Substitutions in a helical minibinder against a DUF7079 protein

The starting design was a minibinder of two helices joined by a loop, modelled against a DUF7079 domain-containing protein from Burkholderiaceae.

Target sequence: MGNPIDEKEKERIWATMAEFFVDNEIDYDYHAAKICAYPLQDLKEIFFREVAPVCGPNILTPIPPVWLSFDDEWVVREVKELLSKCRKSPLFRIRHELNVLYFRATLRHIWPEVEQAIKRQKDSGKRD

Starting design: MRRRRERYKEFRENLNITFFKLNKLFDNVDEDSEDGIYFMKIDLPVMLIMILIMIRLDKELEQ

Co-folded model of the target and the binder:
């Protein structure tokens, strides 16, 4: 029951989570429903360590270009490239860790919205 | 209190812009070059200082 999240599942999670970073109206419950089956702590780590470094600038700065939506294939490609660079370069890993610390601080107010939506969807799935 | 909060929000926004500009400069740095050494010695510590400032700023804005 506690199986690791496979690569195709992660790709879907990445693309879904990018929708929390669009500069537009966000339907938190709609997107959370797609990923709520996964453990909350795993989702939190993916959010801050993998998606936020790719998508977070979109909502943290007003500097164009600002995306009203993300292309799923672009998000997946960018996250894969990020993780690949972390495996290959100690210097990139250090910068990545600094970026993660930055996003944990600056997105502190966003994650609770995502988390509560995930919890709501987990509870909704239990009702018949 | 509103004027102080508005100055903090503006500073926070400028800090974000600066932080991501530094990240973009890093994307083009060759690790093995003299520029890579400079980045390690100067730019990375600056990024760390900016993170500490941002954490403090977020605490001030929550109050």
């Amino acid at each position: 029951m506690g199986n690791p999240i496979d690569e195709k599942e992660k790709e879907r999670i990445w693309a879904t989570m990018a929708e929390f970073f669009v500069d537009n109206e966000i339907d938190y419950d709609y997107h959370a429903a797609k990923i709520c089956a996964y453990p909350l702590q795993d989702l939190k780590e993916i959010f801050f360590r993998e998606v936020a470094p790719v998508c977070g600038p979109n909502i943290l700065t007003p500097i164009p270009p600002v995306w009203l939506s993300f292309d799923d294939e672009w998000v997946v490609r960018e996250v894969k490239e990020l993780l690949s660079k972390c495996r290959k370069s100690p210097l990139f890993r250090i910068r990545h860790e600094l970026n993660v610390l930055y996003f944990r601080a600056t997105l502190r107010h966003i994650w609770p919205e995502v988390e509560q939506a995930i919890k709501r969807q987990k509870d909704s799935g239990k009702r018949d | 209190m509103r004027r102080r909060r508005e100055r903090y929000k503006e500073f926070r926004e400028n800090l974000n812009i600066t932080f991501f500009k530094l990240n973009k400069l890093f994307d083009n740095v060759d690790e093995d070059s003299e520029d890579g050494i400079y980045f390690m010695k100067i730019d990375l510590p600056v990024m760390l200082i900016m993170i500490l400032i941002m954490i403090r700023l977020d605490k001030e804005l929550e109050q």

The binder's first helix ran from the target's P57–I63 stretch, past Y102, to R95, where binder N23 made hydrogen bonds and D27 a salt bridge. Its second helix laid M40, L44, M47, I51 and M54 along a largely nonpolar target surface from L91 to T106. All structures and binding outcomes here were predictions, with no experimental measurements behind them. Each step was compared with the parent sequence, the best design up to that point.

1. I17L was predicted to be neutral, and the parent sequence stayed. In the first helix, isoleucine had rested against target T61 and I63; leucine kept only I63. A similarly sized hydrophobic side chain apparently served about as well.

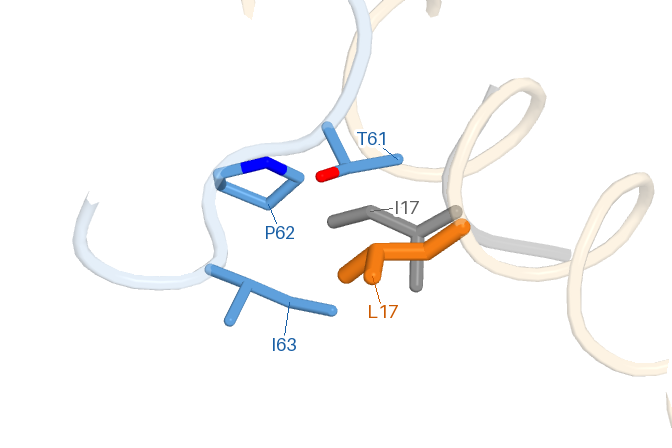
I17L beside target T61, P62 and I63, with the old side chain gray, the new one orange and target residues blue. Only one of the repeated predictions is pictured each time, with dashes for its possible hydrogen bonds; the text goes by what most predictions agree on, which may be fewer bonds.

2. E13S came out level in the prediction and was not kept. The first-helix glutamate had leaned on target P62, which serine only grazed, so that contact seemed to matter little.

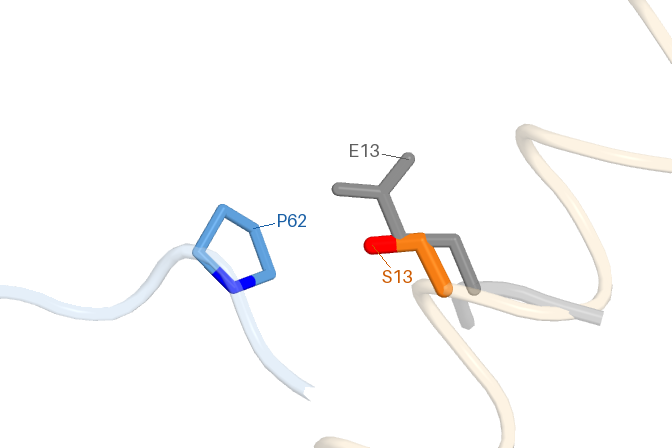
E13S with target P62.

3. N16W was predicted to destabilize the complex and was dropped. This first-helix asparagine had hydrogen-bonded to the backbone of target L60 and to Y102. The variant could not be placed reliably, but tryptophan was plausibly too bulky for the space between them.

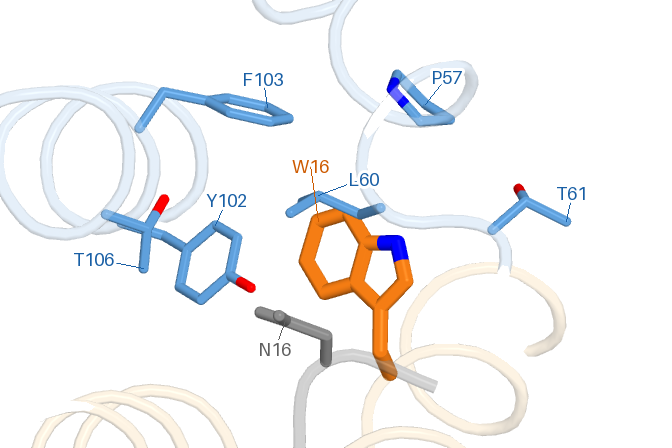
N16W among target P57, L60, T61, Y102, F103 and T106.

4. N16V+F19Y was neither favored nor disfavored by the calculation, leaving the parent sequence in place. Valine gave up the asparagine's hydrogen bonds and only brushed the target. One turn along, tyrosine lost the phenylalanine's contact with target Y102 but hydrogen-bonded to N99. Gains and losses may have cancelled.

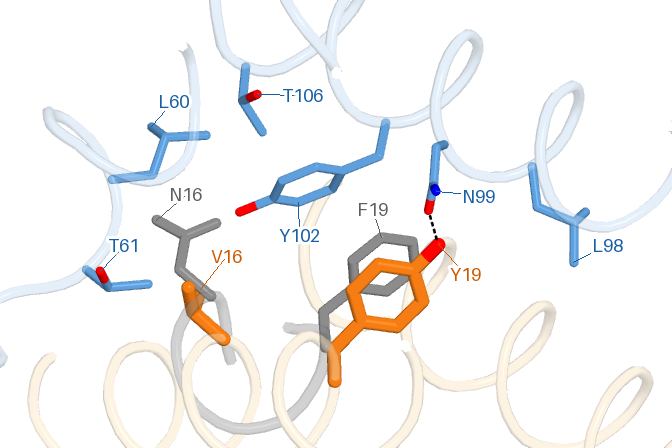
N16V+F19Y near target L60, T61, L98, N99, Y102 and T106.

5. With E13R, predicted binding was essentially unchanged, and the substitution was set aside. Arginine lost the contact with target P62 and found no lasting replacement. Tolerance of a charge reversal again suggested a peripheral position.

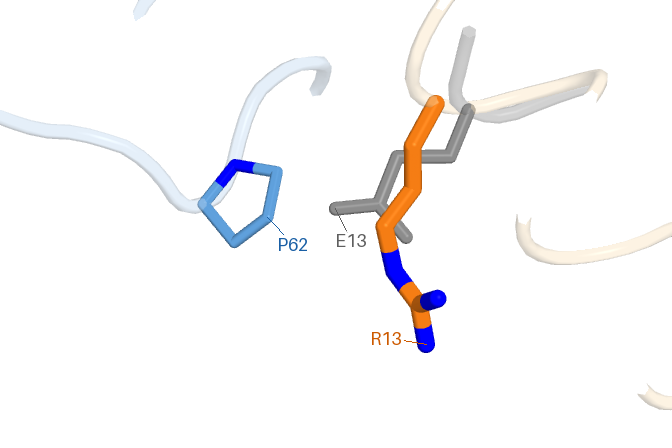
E13R with target P62.

6. F19I+M50I+E62D came out behind in the prediction and was discarded. F19 had lain against target N99 and Y102, and in the second helix E62 had touched target H109, while M50 had no persistent contact. Without a dependable model of the variant, the loss could not be traced to any one substitution.

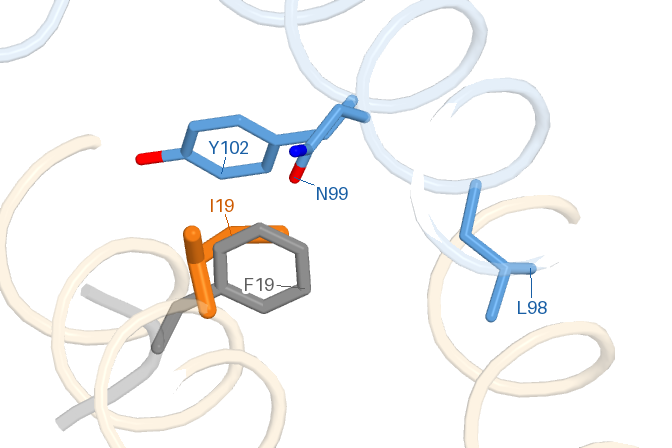
F19I near target L98, N99 and Y102.

7. F26L+D27F was expected to be a weaker binder and was not carried forward. Late in the first helix, F26 had covered target L91, F92 and R95, and D27 had paired with R95. The variant's placement was uncertain, though phenylalanine could not have replaced that salt bridge.

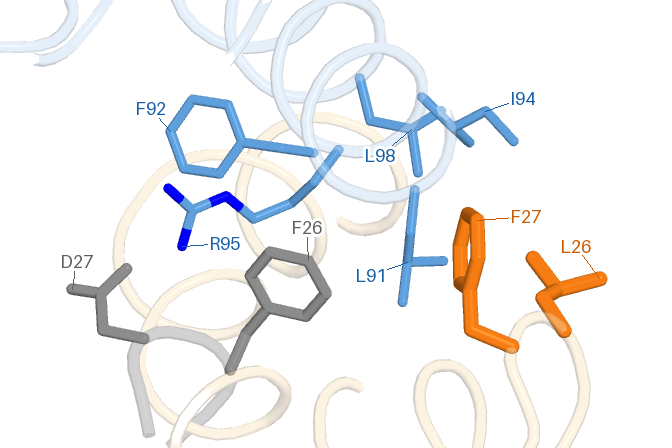
F26L+D27F laid onto the earlier design's pose, near target L91, F92, I94, R95 and L98.

8. The calculation disfavored L15Y, so the parent sequence stood. The first-helix leucine had scarcely reached target Y102, and tyrosine yielded no trustworthy arrangement of the complex. The contacts did not explain the loss.

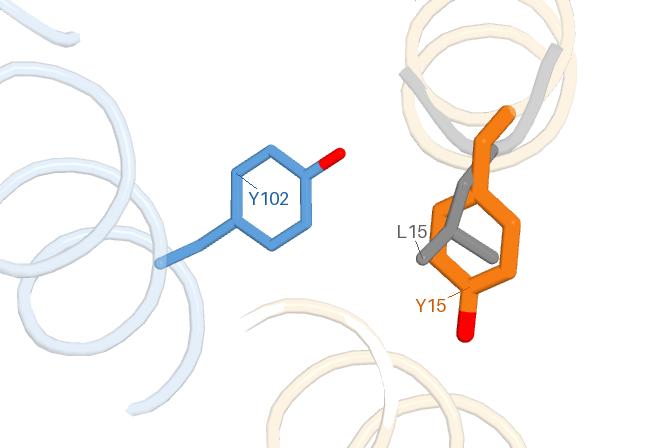
L15Y with target Y102.

9. N16I+M54W was predicted to be neutral and was not adopted. Isoleucine still sat against target L60 and Y102, without the hydrogen bonds. In the second helix, tryptophan added target A105 to the methionine's contacts with Y102 and T106, and binder D58 gained a salt bridge to target R108. These additions may have offset the lost polar bonds.

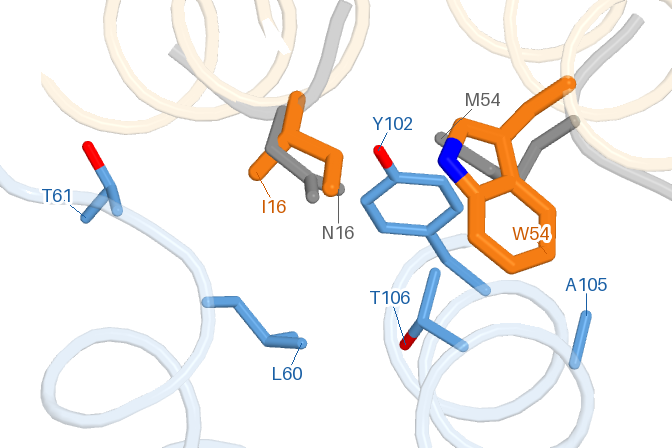
N16I+M54W near target L60, T61, Y102, A105 and T106.

10. R12F+F19I was predicted to stabilize the complex and became the parent sequence. At position 12 in the first helix, a hydrogen bond to the target's T106 backbone disappeared, and phenylalanine made no consistent contact. I19 kept target Y102 but lost N99, while binder F20 traded target L60 and Y102 for I63. The contacts offered no clear reason for the gain, but F19I, also present in step 6, was evidently not harmful in every combination.

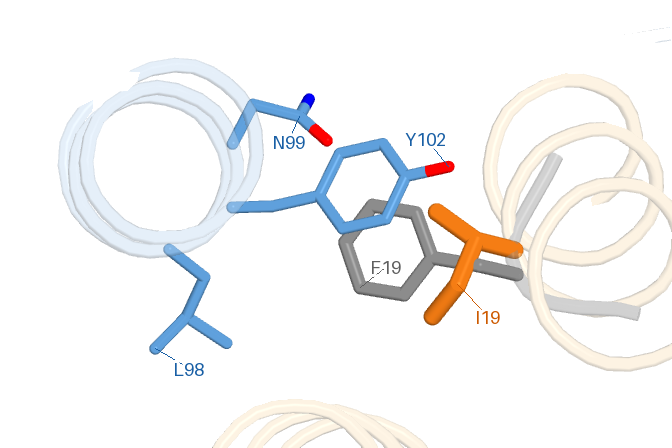
F19I beside target L98, N99 and Y102.

11. F26L came out ahead in the prediction and was carried forward. Leucine kept target R95 but released L91 and F92, while binder K21 reached target I63 and D27 gained a backbone hydrogen bond with target K85. The smaller side chain may have let the helix settle differently. This cast suspicion on D27F in step 7, although the parent sequence had since changed.

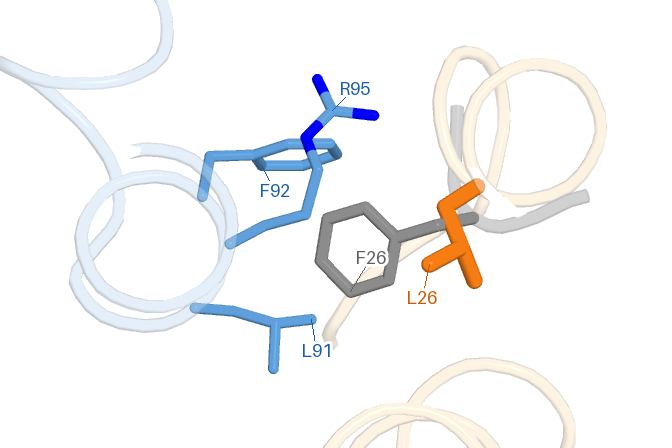
F26L near target L91, F92 and R95.

12. L44N was predicted to be strongly deleterious and was rejected. The second-helix leucine had nestled among target L91, I94, R95 and L98. No reliable binding arrangement emerged; a polar amide, introduced alone, probably could not make up for the lost hydrophobic packing.

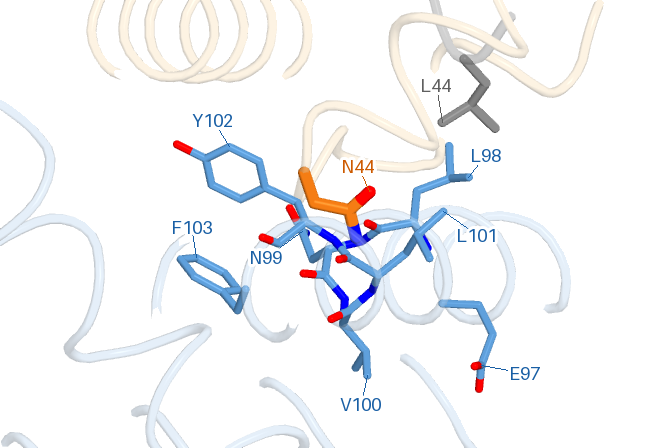
L44N laid onto the earlier design's pose, with target E97, L98, N99, V100, L101, Y102 and F103.

13. I17T was expected to be a much weaker binder and was also dropped. Isoleucine had by then been lying against target P62 and I63. The variant's position was unresolved, but alongside the tolerated leucine, the result suggested that threonine was too small or too polar for this loop.

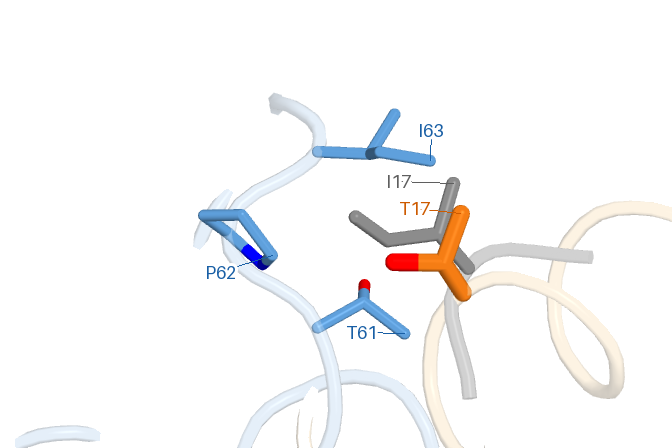
I17T laid onto the earlier design's pose, near target T61, P62 and I63.

14. I17V+D27E+L44R fell far behind in the prediction, and the parent sequence remained. It shortened the side chain facing target P62 and I63, lengthened the acid paired with target R95, and put a positive charge at the greasy patch beside R95. Any of these could have contributed, and no dependable model separated them.

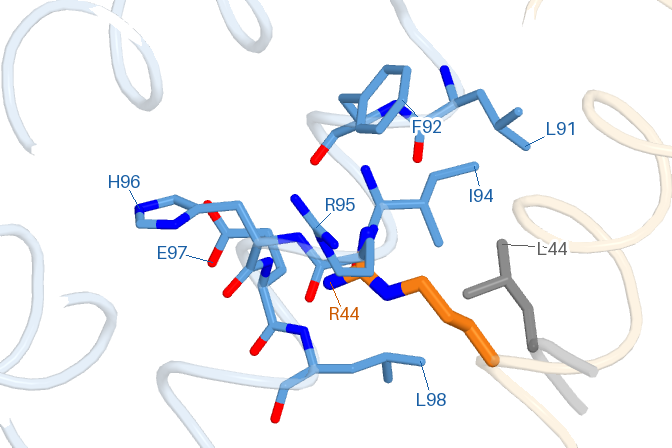
L44R laid onto the earlier design's pose, with target L91, F92, I94, R95, H96, E97 and L98.

15. D43S+L44N+D58N was favored by the calculation, and all three second-helix substitutions entered the parent sequence. Where D43 had made no stable contact, serine hydrogen-bonded to target R95. N44 bonded to R95 and the target's L91 backbone while still touching L98. N58 gave up the salt bridge to target R108, and binder D27 lost its own to R95. L44N alone had fared very poorly on the same parent sequence, so its effect depended on one or both companions, perhaps through a rearranged polar network around R95.

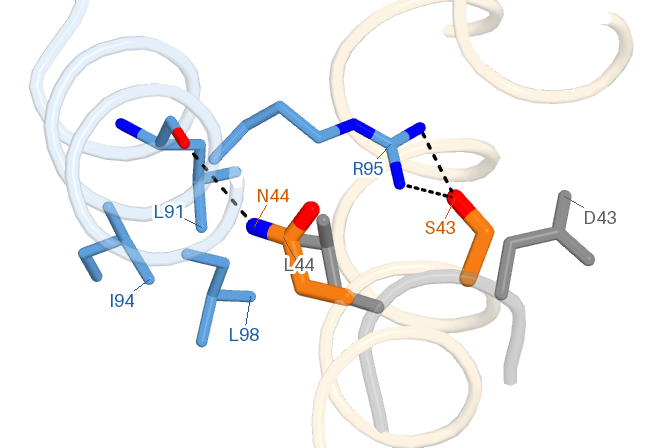
L44N+D43S near target L91, I94, R95 and L98.

16. E31N+I55L was predicted to be deleterious and was not retained. In the binder's loop, E31 had rested on target K85 and S89, which the shorter asparagine only skimmed. In the second helix, I55 had met target L101 and A105, whereas leucine hardly reached A105. Binder S43 and N44 also lost their hydrogen bonds to target R95, although the D27 salt bridge returned. Looser contact at either substituted site could have been responsible.

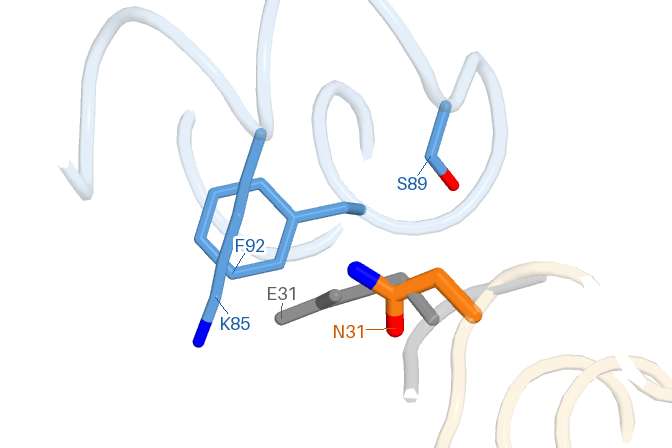
E31N near target K85, S89 and F92.

17. N16S was predicted to be beneficial and was kept. Serine lost the bond to the target's L60 backbone but hydrogen-bonded to Y102, including through a backbone contact. Binder F12 gained target T106 and F20 gained L60 and P62, while contacts with target I63 fell away. Given the poor result with tryptophan and the neutral combinations containing valine or isoleucine, a small polar residue seemed to fit best, perhaps by letting its neighbors approach.

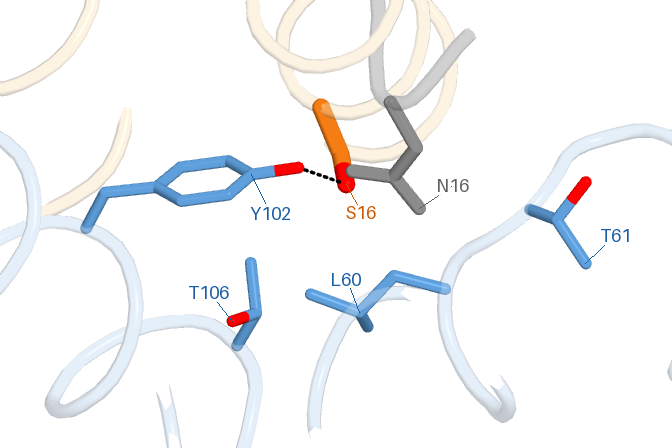
N16S among target L60, T61, Y102 and T106.

The best design overall carried R12F+N16S+F19I+F26L+D43S+L44N+D58N. It was expected to be a far stronger binder than the start, and its interface was modelled with confidence.

Final design: MRRRRERYKEFFENLSITIFKLNKLLDNVDEDSEDGIYFMKISNPVMLIMILIMIRLNKELEQ

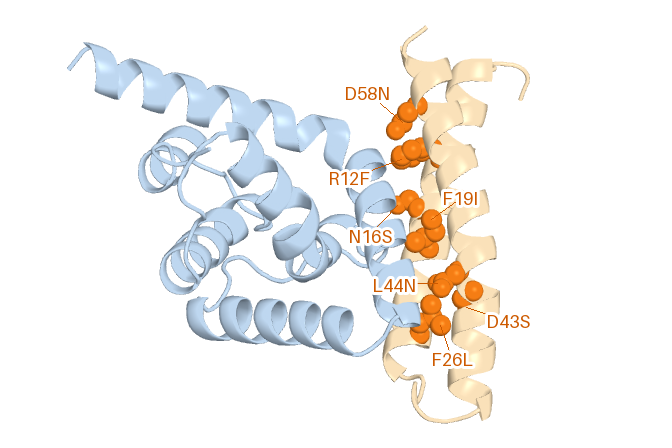
The whole final complex, with the target pale blue, the binder pale orange and side chains differing from the start as orange spheres.

Against this target, the predictions favored hydrophobic coverage of two surfaces. Binder I17 and F20 covered the target's P57–P62 stretch, while M40, M47, L48, I51 and M54 followed the helical face bearing L91, L98, L101 and Y102. A small hydrogen-bonding residue at binder position 16 suited target Y102, with I19 alongside and F12 on target A105 and T106. Target R95 drew polar partners in N23 and D27, with leucine preferred to phenylalanine at 26, and binder N58 bonded to target A105 and R108. Asparagine at 44 was favored only together with S43 and N58, though the R95 hydrogen bonds seen in step 15 did not persist in the final model. Position 13 was permissive. The calculations argued against tyrosine at 15, tryptophan at 16, threonine at 17 and an isolated L44N, and, less directly, against replacing D27.